User: The target is a DUF2188 domain-containing protein from Streptomyces: MNPTMLDSGMVRRKKEKKRPPWGIPKGIVLLATPEGWRTSVLTESGMLCGRLDVPTNTDPQEARSAAAVMVMELARDFHDTHVEVSWEPPQEPWSWTAQVTLAAESDSPSPDAEG

The starting nanobody, numbered sequentially, is: QVQLVESGGGLVQPGGSLRLSCVASGFSFSTFPRSSMGWFRQAPGKEREGLSRIRLGSDSSTSYSDSVKGRFTISRDNAKNTVYLQMNSLKPEDTAVYYCARLYFADLLNFEIAYWGQGTQVTVSS

In silico complex, binder last:
Amino acid sequence: MNPTMLDSGMVRRKKEKKRPPWGIPKGIVLLATPEGWRTSVLTESGMLCGRLDVPTNTDPQEARSAAAVMVMELARDFHDTHVEVSWEPPQEPWSWTAQVTLAAESDSPSPDAEG
Amino acid sequence: QVQLVESGGGLVQPGGSLRLSCVASGFSFSTFPRSSMGWFRQAPGKEREGLSRIRLGSDSSTSYSDSVKGRFTISRDNAKNTVYLQMNSLKPEDTAVYYCARLYFADLLNFEIAYWGQGTQVTVSS
């Protein structure tokens, strides 16, 4: 079924833009651990987890800034979408949570603008 | 929009050397100095494995997997938007397709969260 008219490797992929299995970011959880900064990015369809690309001793404000930039780049690079990150007041000294929302209205077209 | 194009692969005898290049477009190494680039490879019938990572900032922090440490060297030239992999003392088990990638997490194993190049074949054989 995959290559109904065409070979499985190439042409059907060119007819559609590949989409990541994860959706647009909607939230961030950022944790300070003895081994460094860990982040979880909540998306429309799942969660992406990994180590934040900063030194282990990075201060919390810089870590939040780095995580926000990373998430904005993920949205831009994989979803052609601009997002804003709003950090919530922390309830614990080692954990931060943010809401991720679409950026203020731009004249960018709707999601079906890409061909 | 991000594109990565590897080159420099080929056929080489055991003990030989190759230098791979990866030219990036759609973003600038200089604009996001906390971003990282990595090299990966995939041999036939095996899973893709991470080999090396380099930060794009003024502090060019690098890391390597145990399988290539001491033999391979990652480097970059921000003005050319290019990352290199110098491979020395090549062995038949280094035969694979080699990929560069833009990395968003520090972990080399987050394959679904990387932008990949097209790959370049390296064959180490008599």

Reply: All structures and outcomes here come from prediction rather than measurement.

User: Does changing the binder's Asp107 to Glu favour binding or disfavour it?

Reply: It strongly disfavours predicted binding. In CDR3, Asp107 rests against target Gly50 and Arg51, pairing with the arginine's charge and hydrogen-bonding to its backbone. Glu keeps the charge but yields no reliable pose, so its extra length may spoil the fit.

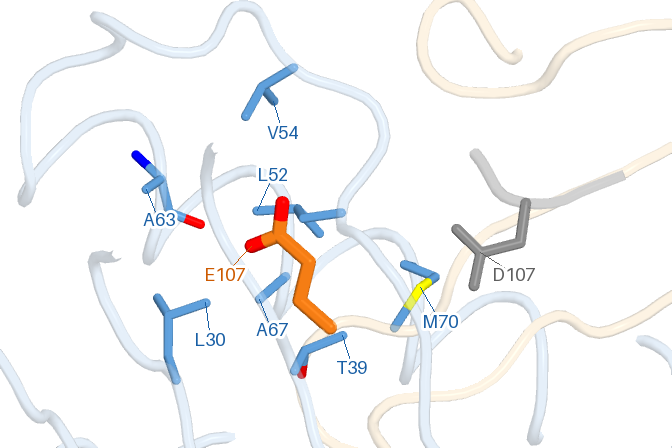
Asp107 to Glu overlaid on the earlier pose, with the old side chain gray, the new orange, and target residues including Thr39, Leu52 and Met70 blue. The close-ups each come from a single predicted structure, whose polar contacts are dashed; only those that persist from model to model count as bonds in the text.

User: Does Gly26 to Gln with Tyr104 to Leu represent an improvement?

Reply: No, a large predicted regression, with no dependable pose. Gly26 in CDR1 has no stable contact, whereas Tyr104 in CDR3 lies against the target helix at Glu73, Leu74, Asp77 and Phe78, hydrogen-bonding to Asp77. Losing that ring and hydroxyl is the likelier cause, though neither change is isolated.

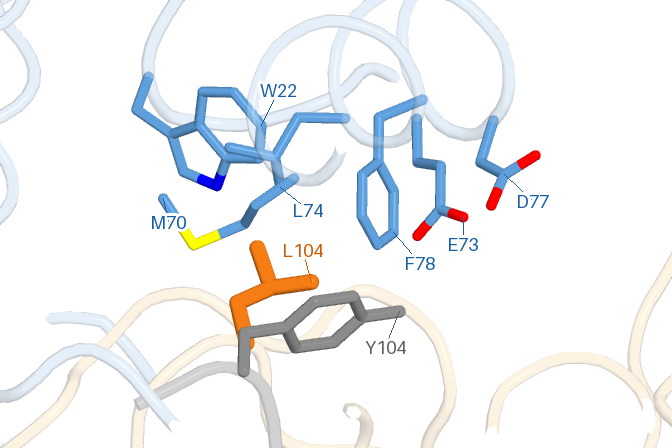
Tyr104 to Leu, with target Glu73, Leu74, Asp77 and Phe78.

User: Characterise the binding outcome of Arg55 to Ser.

Reply: Essentially unchanged predicted binding. Arg55 in CDR2 forms a salt bridge with target Asp53 and hydrogen-bonds to its backbone, while Ser only grazes it. Binder Ser36 and Arg53 also hold Asp53, perhaps making Arg55 dispensable. The starting design remains the incumbent.

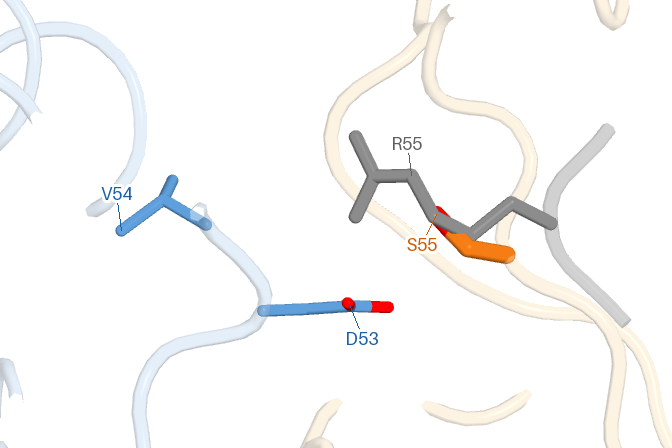
Arg55 to Ser, with target Asp53 and Val54.

User: Which direction does binding move with Tyr104 to Trp and Asp107 to Glu?

Reply: Sharply downward, in the prediction. No convincing pose replaces the old contacts with the target helix and Arg51. Glu107 is already damaging alone, so this step says little about Trp.

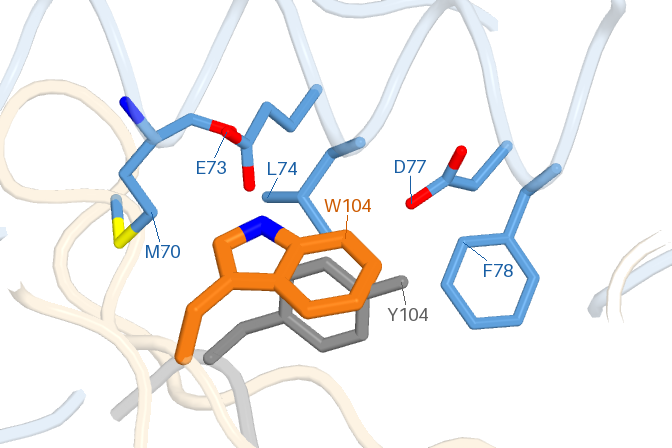
Tyr104 to Trp overlaid on the earlier pose, with target Met70, Leu74 and Asp77.

User: Judge the Ala114 to Val variant: does binding drop?

Reply: Yes, predicted binding drops steeply. Ala114 in CDR3 only brushes target Phe78, yet Val leaves the pose uncertain. The contacts do not explain this; branching close to the backbone might disturb the loop.

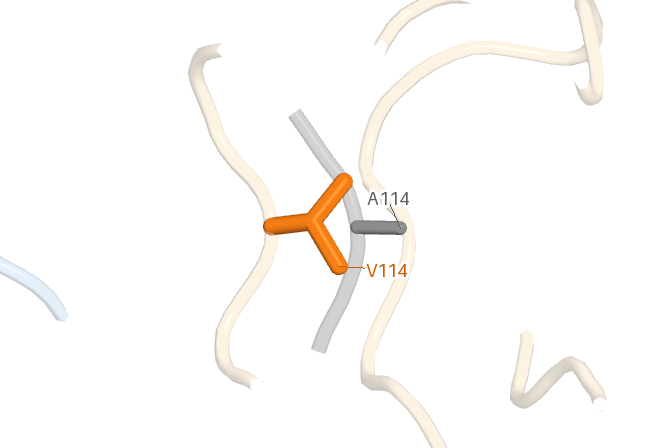
Ala114 to Val, with no target residue near enough to draw.

User: Would the binder bind better or worse after Ser36 to His and Phe105 to Ser?

Reply: Far worse, the prediction suggests, with no trustworthy pose. Ser36 in CDR1 hydrogen-bonds to target Asp53, and Phe105 in CDR3 nestles among target Thr39, Leu48, Cys49, Gly50 and Met70. Serine probably underfills that site, but the bulkier His may also hurt.

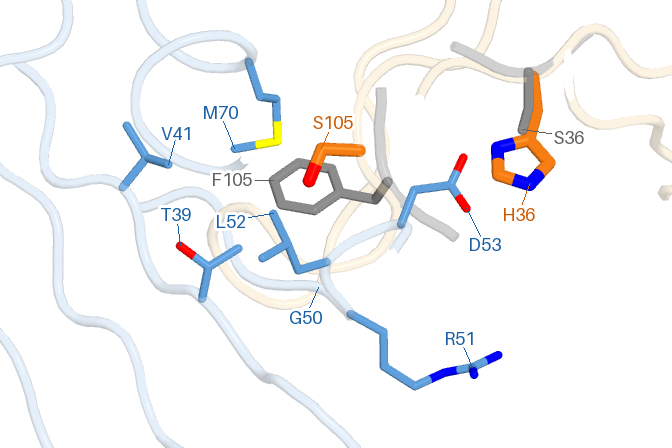
Phe105 to Ser and Ser36 to His overlaid on the earlier pose, with target Thr39, Gly50, Asp53 and Met70.

User: Does Asp107 to Gln favour binding or disfavour it?

Reply: It heavily disfavours modelled binding. Gln lacks the charge that pairs with target Arg51, and no clear pose emerges. Since Glu also fares badly, charge alone seems insufficient, and length may matter.

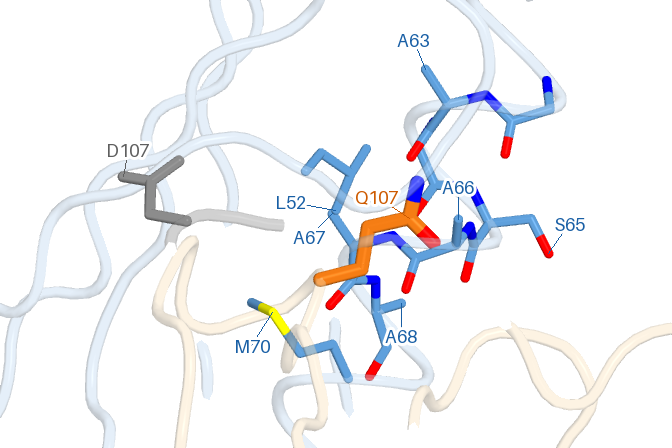
Asp107 to Gln overlaid on the earlier pose, with target Leu52, Ala66 and Met70.

User: Is Arg53 to Tyr with Tyr115 to Asp an improvement?

Reply: No, a major computed regression, with the pose unresolved. Arg53 in CDR2 pairs with target Asp53, while Tyr115 in CDR3 leans on target Asp77 and Phe78 and hydrogen-bonds to the Asp77 backbone. Removing a salt bridge and placing an acid near another could both contribute.

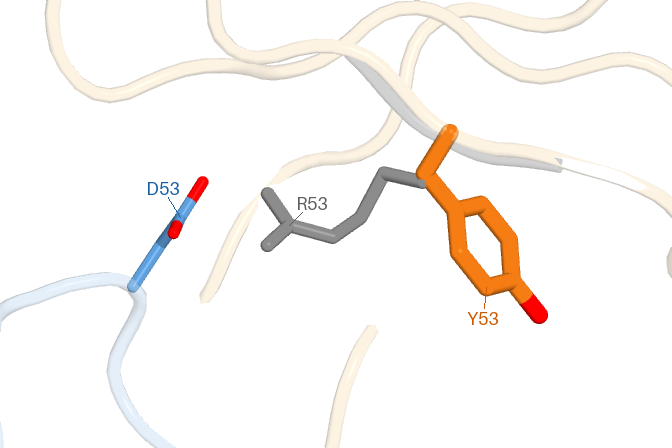
Arg53 to Tyr overlaid on the earlier pose, with target Asp53.

User: Characterise the outcome of Arg53 to Tyr with Tyr104 to Asn.

Reply: Severely impaired predicted binding, again without a reliable pose. Tyr cannot replace the salt bridge to target Asp53, and Asn is probably too small and polar to cover the target helix. Their effects cannot be separated here.

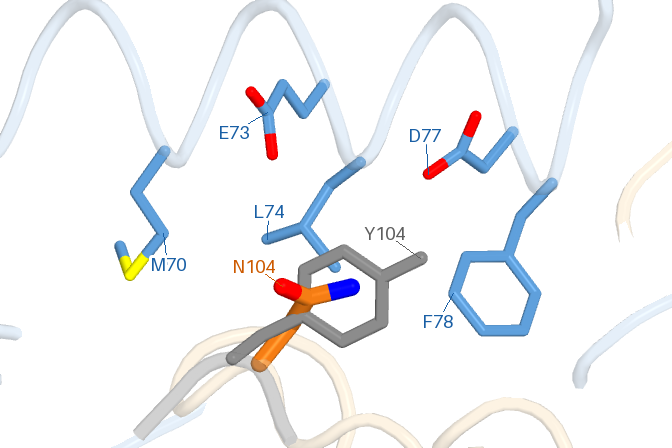
Tyr104 to Asn overlaid on the earlier pose, with target Glu73, Leu74, Asp77 and Phe78.

User: Which way does binding move with Arg34 to Val and Ile113 to Ala?

Reply: Upward, by a wide predicted margin. Arg34 in CDR1 merely skims target Asp53 and Glu62, whereas Val settles against Ala66, Val69 and Met70, a nonpolar patch that should suit it. In CDR3, Ala113 keeps Ile's contact with target Leu48. The pose shifts, bringing binder Asn110 against target Leu48 and binder Glu112 against target Pro21. Neither change earns sole credit, and both enter the new incumbent.

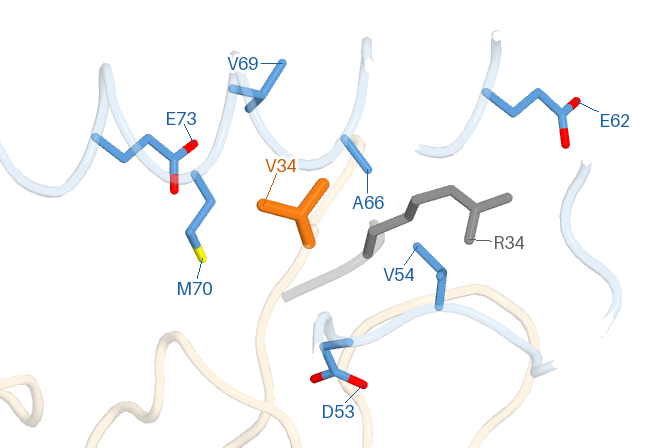
Arg34 to Val, with target Ala66, Val69 and Met70.

User: Would this incumbent bind better or worse after Arg53 to Tyr alone?

Reply: Worse, according to the prediction. The salt bridge to target Asp53 disappears, and Tyr finds no lasting partner. Binder Asp107 and Asn110 also lose packing, suggesting that the arginine helps seat CDR3.

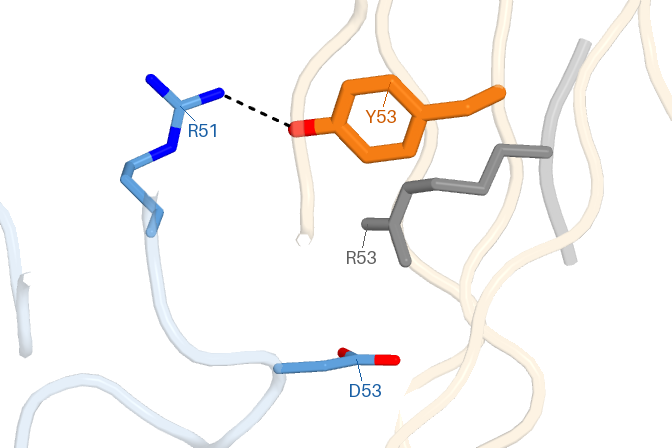
Arg53 to Tyr, with target Arg51 and Asp53.

User: Does Ala113 to Tyr favour binding or disfavour it?

Reply: It disfavours predicted binding. Tyr reaches target Trp22 as well as Leu48, but the pose moves, and binder Asp107, Asn110 and Glu112 lose packing against target Gly50, Leu48 and Pro21 respectively. The ring may push its neighbours away.

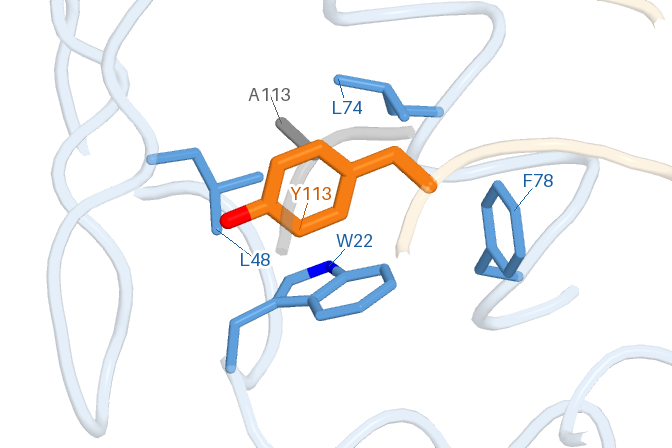
Ala113 to Tyr, with target Trp22 and Leu48.

User: Does Asp107 to Trp represent an improvement?

Reply: No, a large modelled regression. In the incumbent, Asp107 touches target Gly50 and Arg51 and hydrogen-bonds to the Arg51 backbone. Trp still touches Arg51, bonding backbone to backbone, but leaves Gly50. Although binder Tyr104 and Leu109 gain contacts, the position seems to prefer a short side chain.

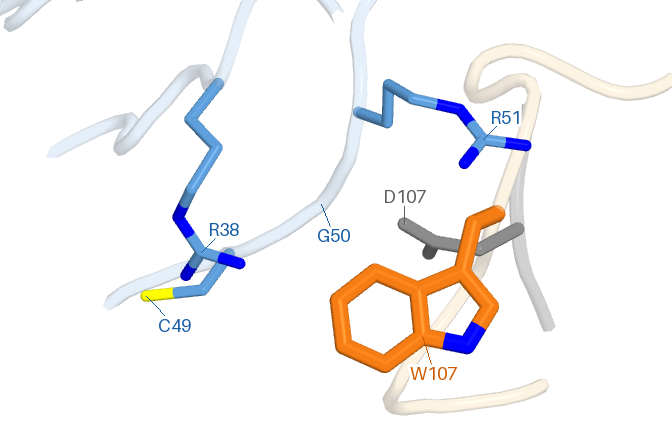
Asp107 to Trp, with target Cys49, Gly50 and Arg51.

User: Judge Ser36 to Arg with Ala113 to Phe: does binding drop?

Reply: Yes, computed binding drops greatly. Arg36 trades a hydrogen bond to target Asp53 for a salt bridge, and Phe113 still meets target Leu48. The pose shifts, and binder Tyr104 gains target Met70, but binder Val34, Asp107 and Asn110 lose some packing. Added bulk at either position could be responsible.

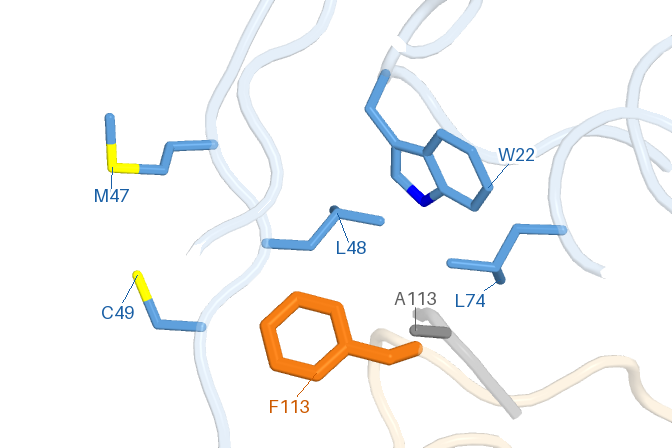
Ala113 to Phe, with target Trp22, Leu48 and Leu74.

User: Would binding be better or worse after Phe32 to Ser and Arg55 to Ser?

Reply: Better, as predicted. Phe32 in CDR1 has no persistent contact in the incumbent, and Ser32 just brushes target Glu73. Ser55 gives up the salt bridge to target Asp53. Binder Tyr104 gains target Met70, though binder Asn110 leaves target Leu48 and binder Arg102 nears the like-charged target Arg76. These mixed contacts do not clearly explain the gain. Both changes join the incumbent.

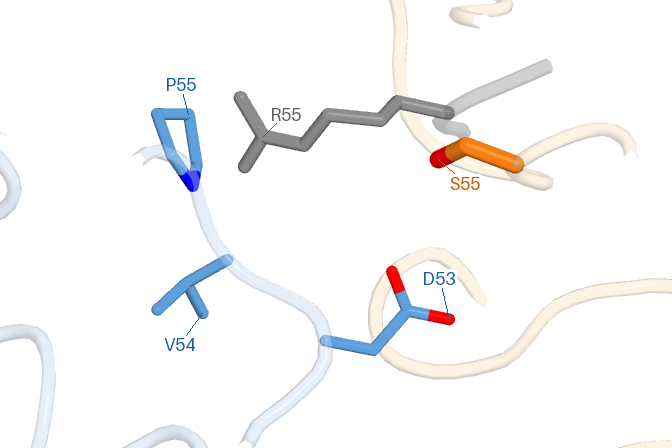
Arg55 to Ser, with target Asp53, Val54 and Pro55.

User: Does Phe105 to Asp favour binding or disfavour it?

Reply: It strongly disfavours expected binding, leaving no credible pose. The ring sits between the target's strands, around Leu48 to Gly50, and its helical Met70. Burying a small, charged group there is probably costly.

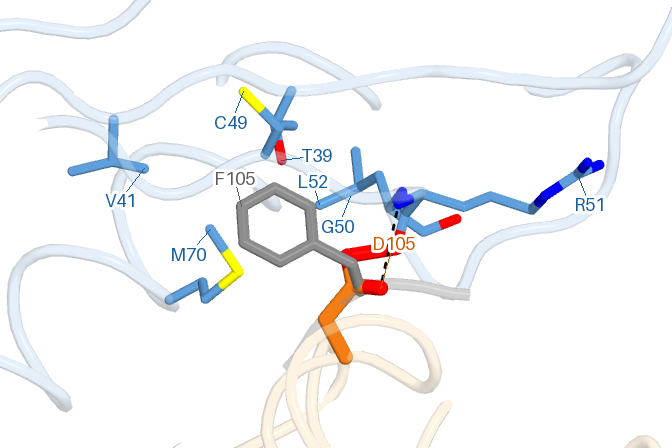
Phe105 to Asp, with target Thr39, Cys49, Gly50 and Met70.

User: Is Ala114 to Met an improvement?

Reply: Yes, a predicted improvement, and it becomes the incumbent. Like Ala, Met hardly reaches target Phe78, and binder Asp107 loses its hydrogen bond to the target Arg51 backbone, so the contacts offer no explanation. Unbranched Met may suit the loop in a way Val does not.

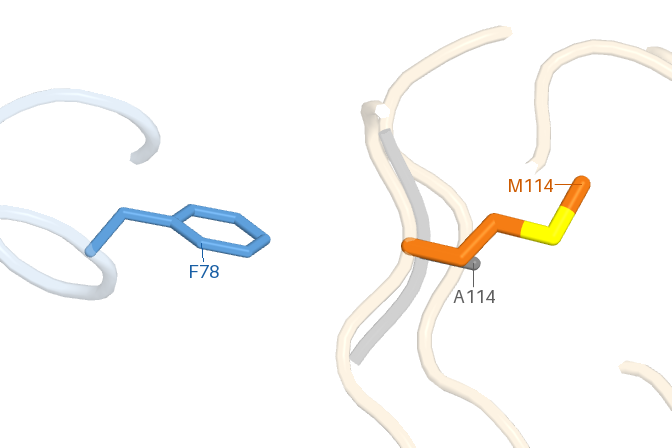
Ala114 to Met, with target Phe78.

User: Which design is best overall?

Reply: This incumbent, whose predicted binding is far better than the start's. It carries Phe32 to Ser, Arg34 to Val, Arg55 to Ser, Ile113 to Ala and Ala114 to Met: QVQLVESGGGLVQPGGSLRLSCVASGFSFSTSPVSSMGWFRQAPGKEREGLSRISLGSDSSTSYSDSVKGRFTISRDNAKNTVYLQMNSLKPEDTAVYYCARLYFADLLNFEAMYWGQGTQVTVSS

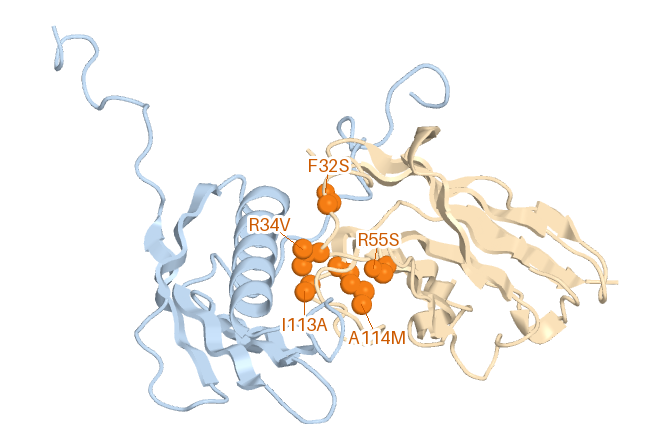
The final complex, with the target pale blue, the binder pale orange and side chains that differ from the start as orange spheres.

User: What does this target want from a binder?

Reply: The predictions favour an aromatic core in CDR3: Tyr104 on the target helix, hydrogen-bonded to Asp77, and Phe105 between the target's strand and Met70. Around it, binder Ala106 and Asn110 hydrogen-bond to the target backbone, Arg102 pairs with target Glu73 and Asp77, and Tyr115 covers target Asp77 and Phe78. Target Asp53 is well served by binder Ser36 and Arg53, apparently without Arg55.

Elsewhere on the binder, they favour nonpolar Val34 together with small Ala113, unbranched Met114, and short Asp107, which beats every replacement tried despite having no steady contact in the final model. They disfavour small polar replacements for the core rings, longer side chains at 107, aromatics at 113, Tyr at 53 and Val at 114.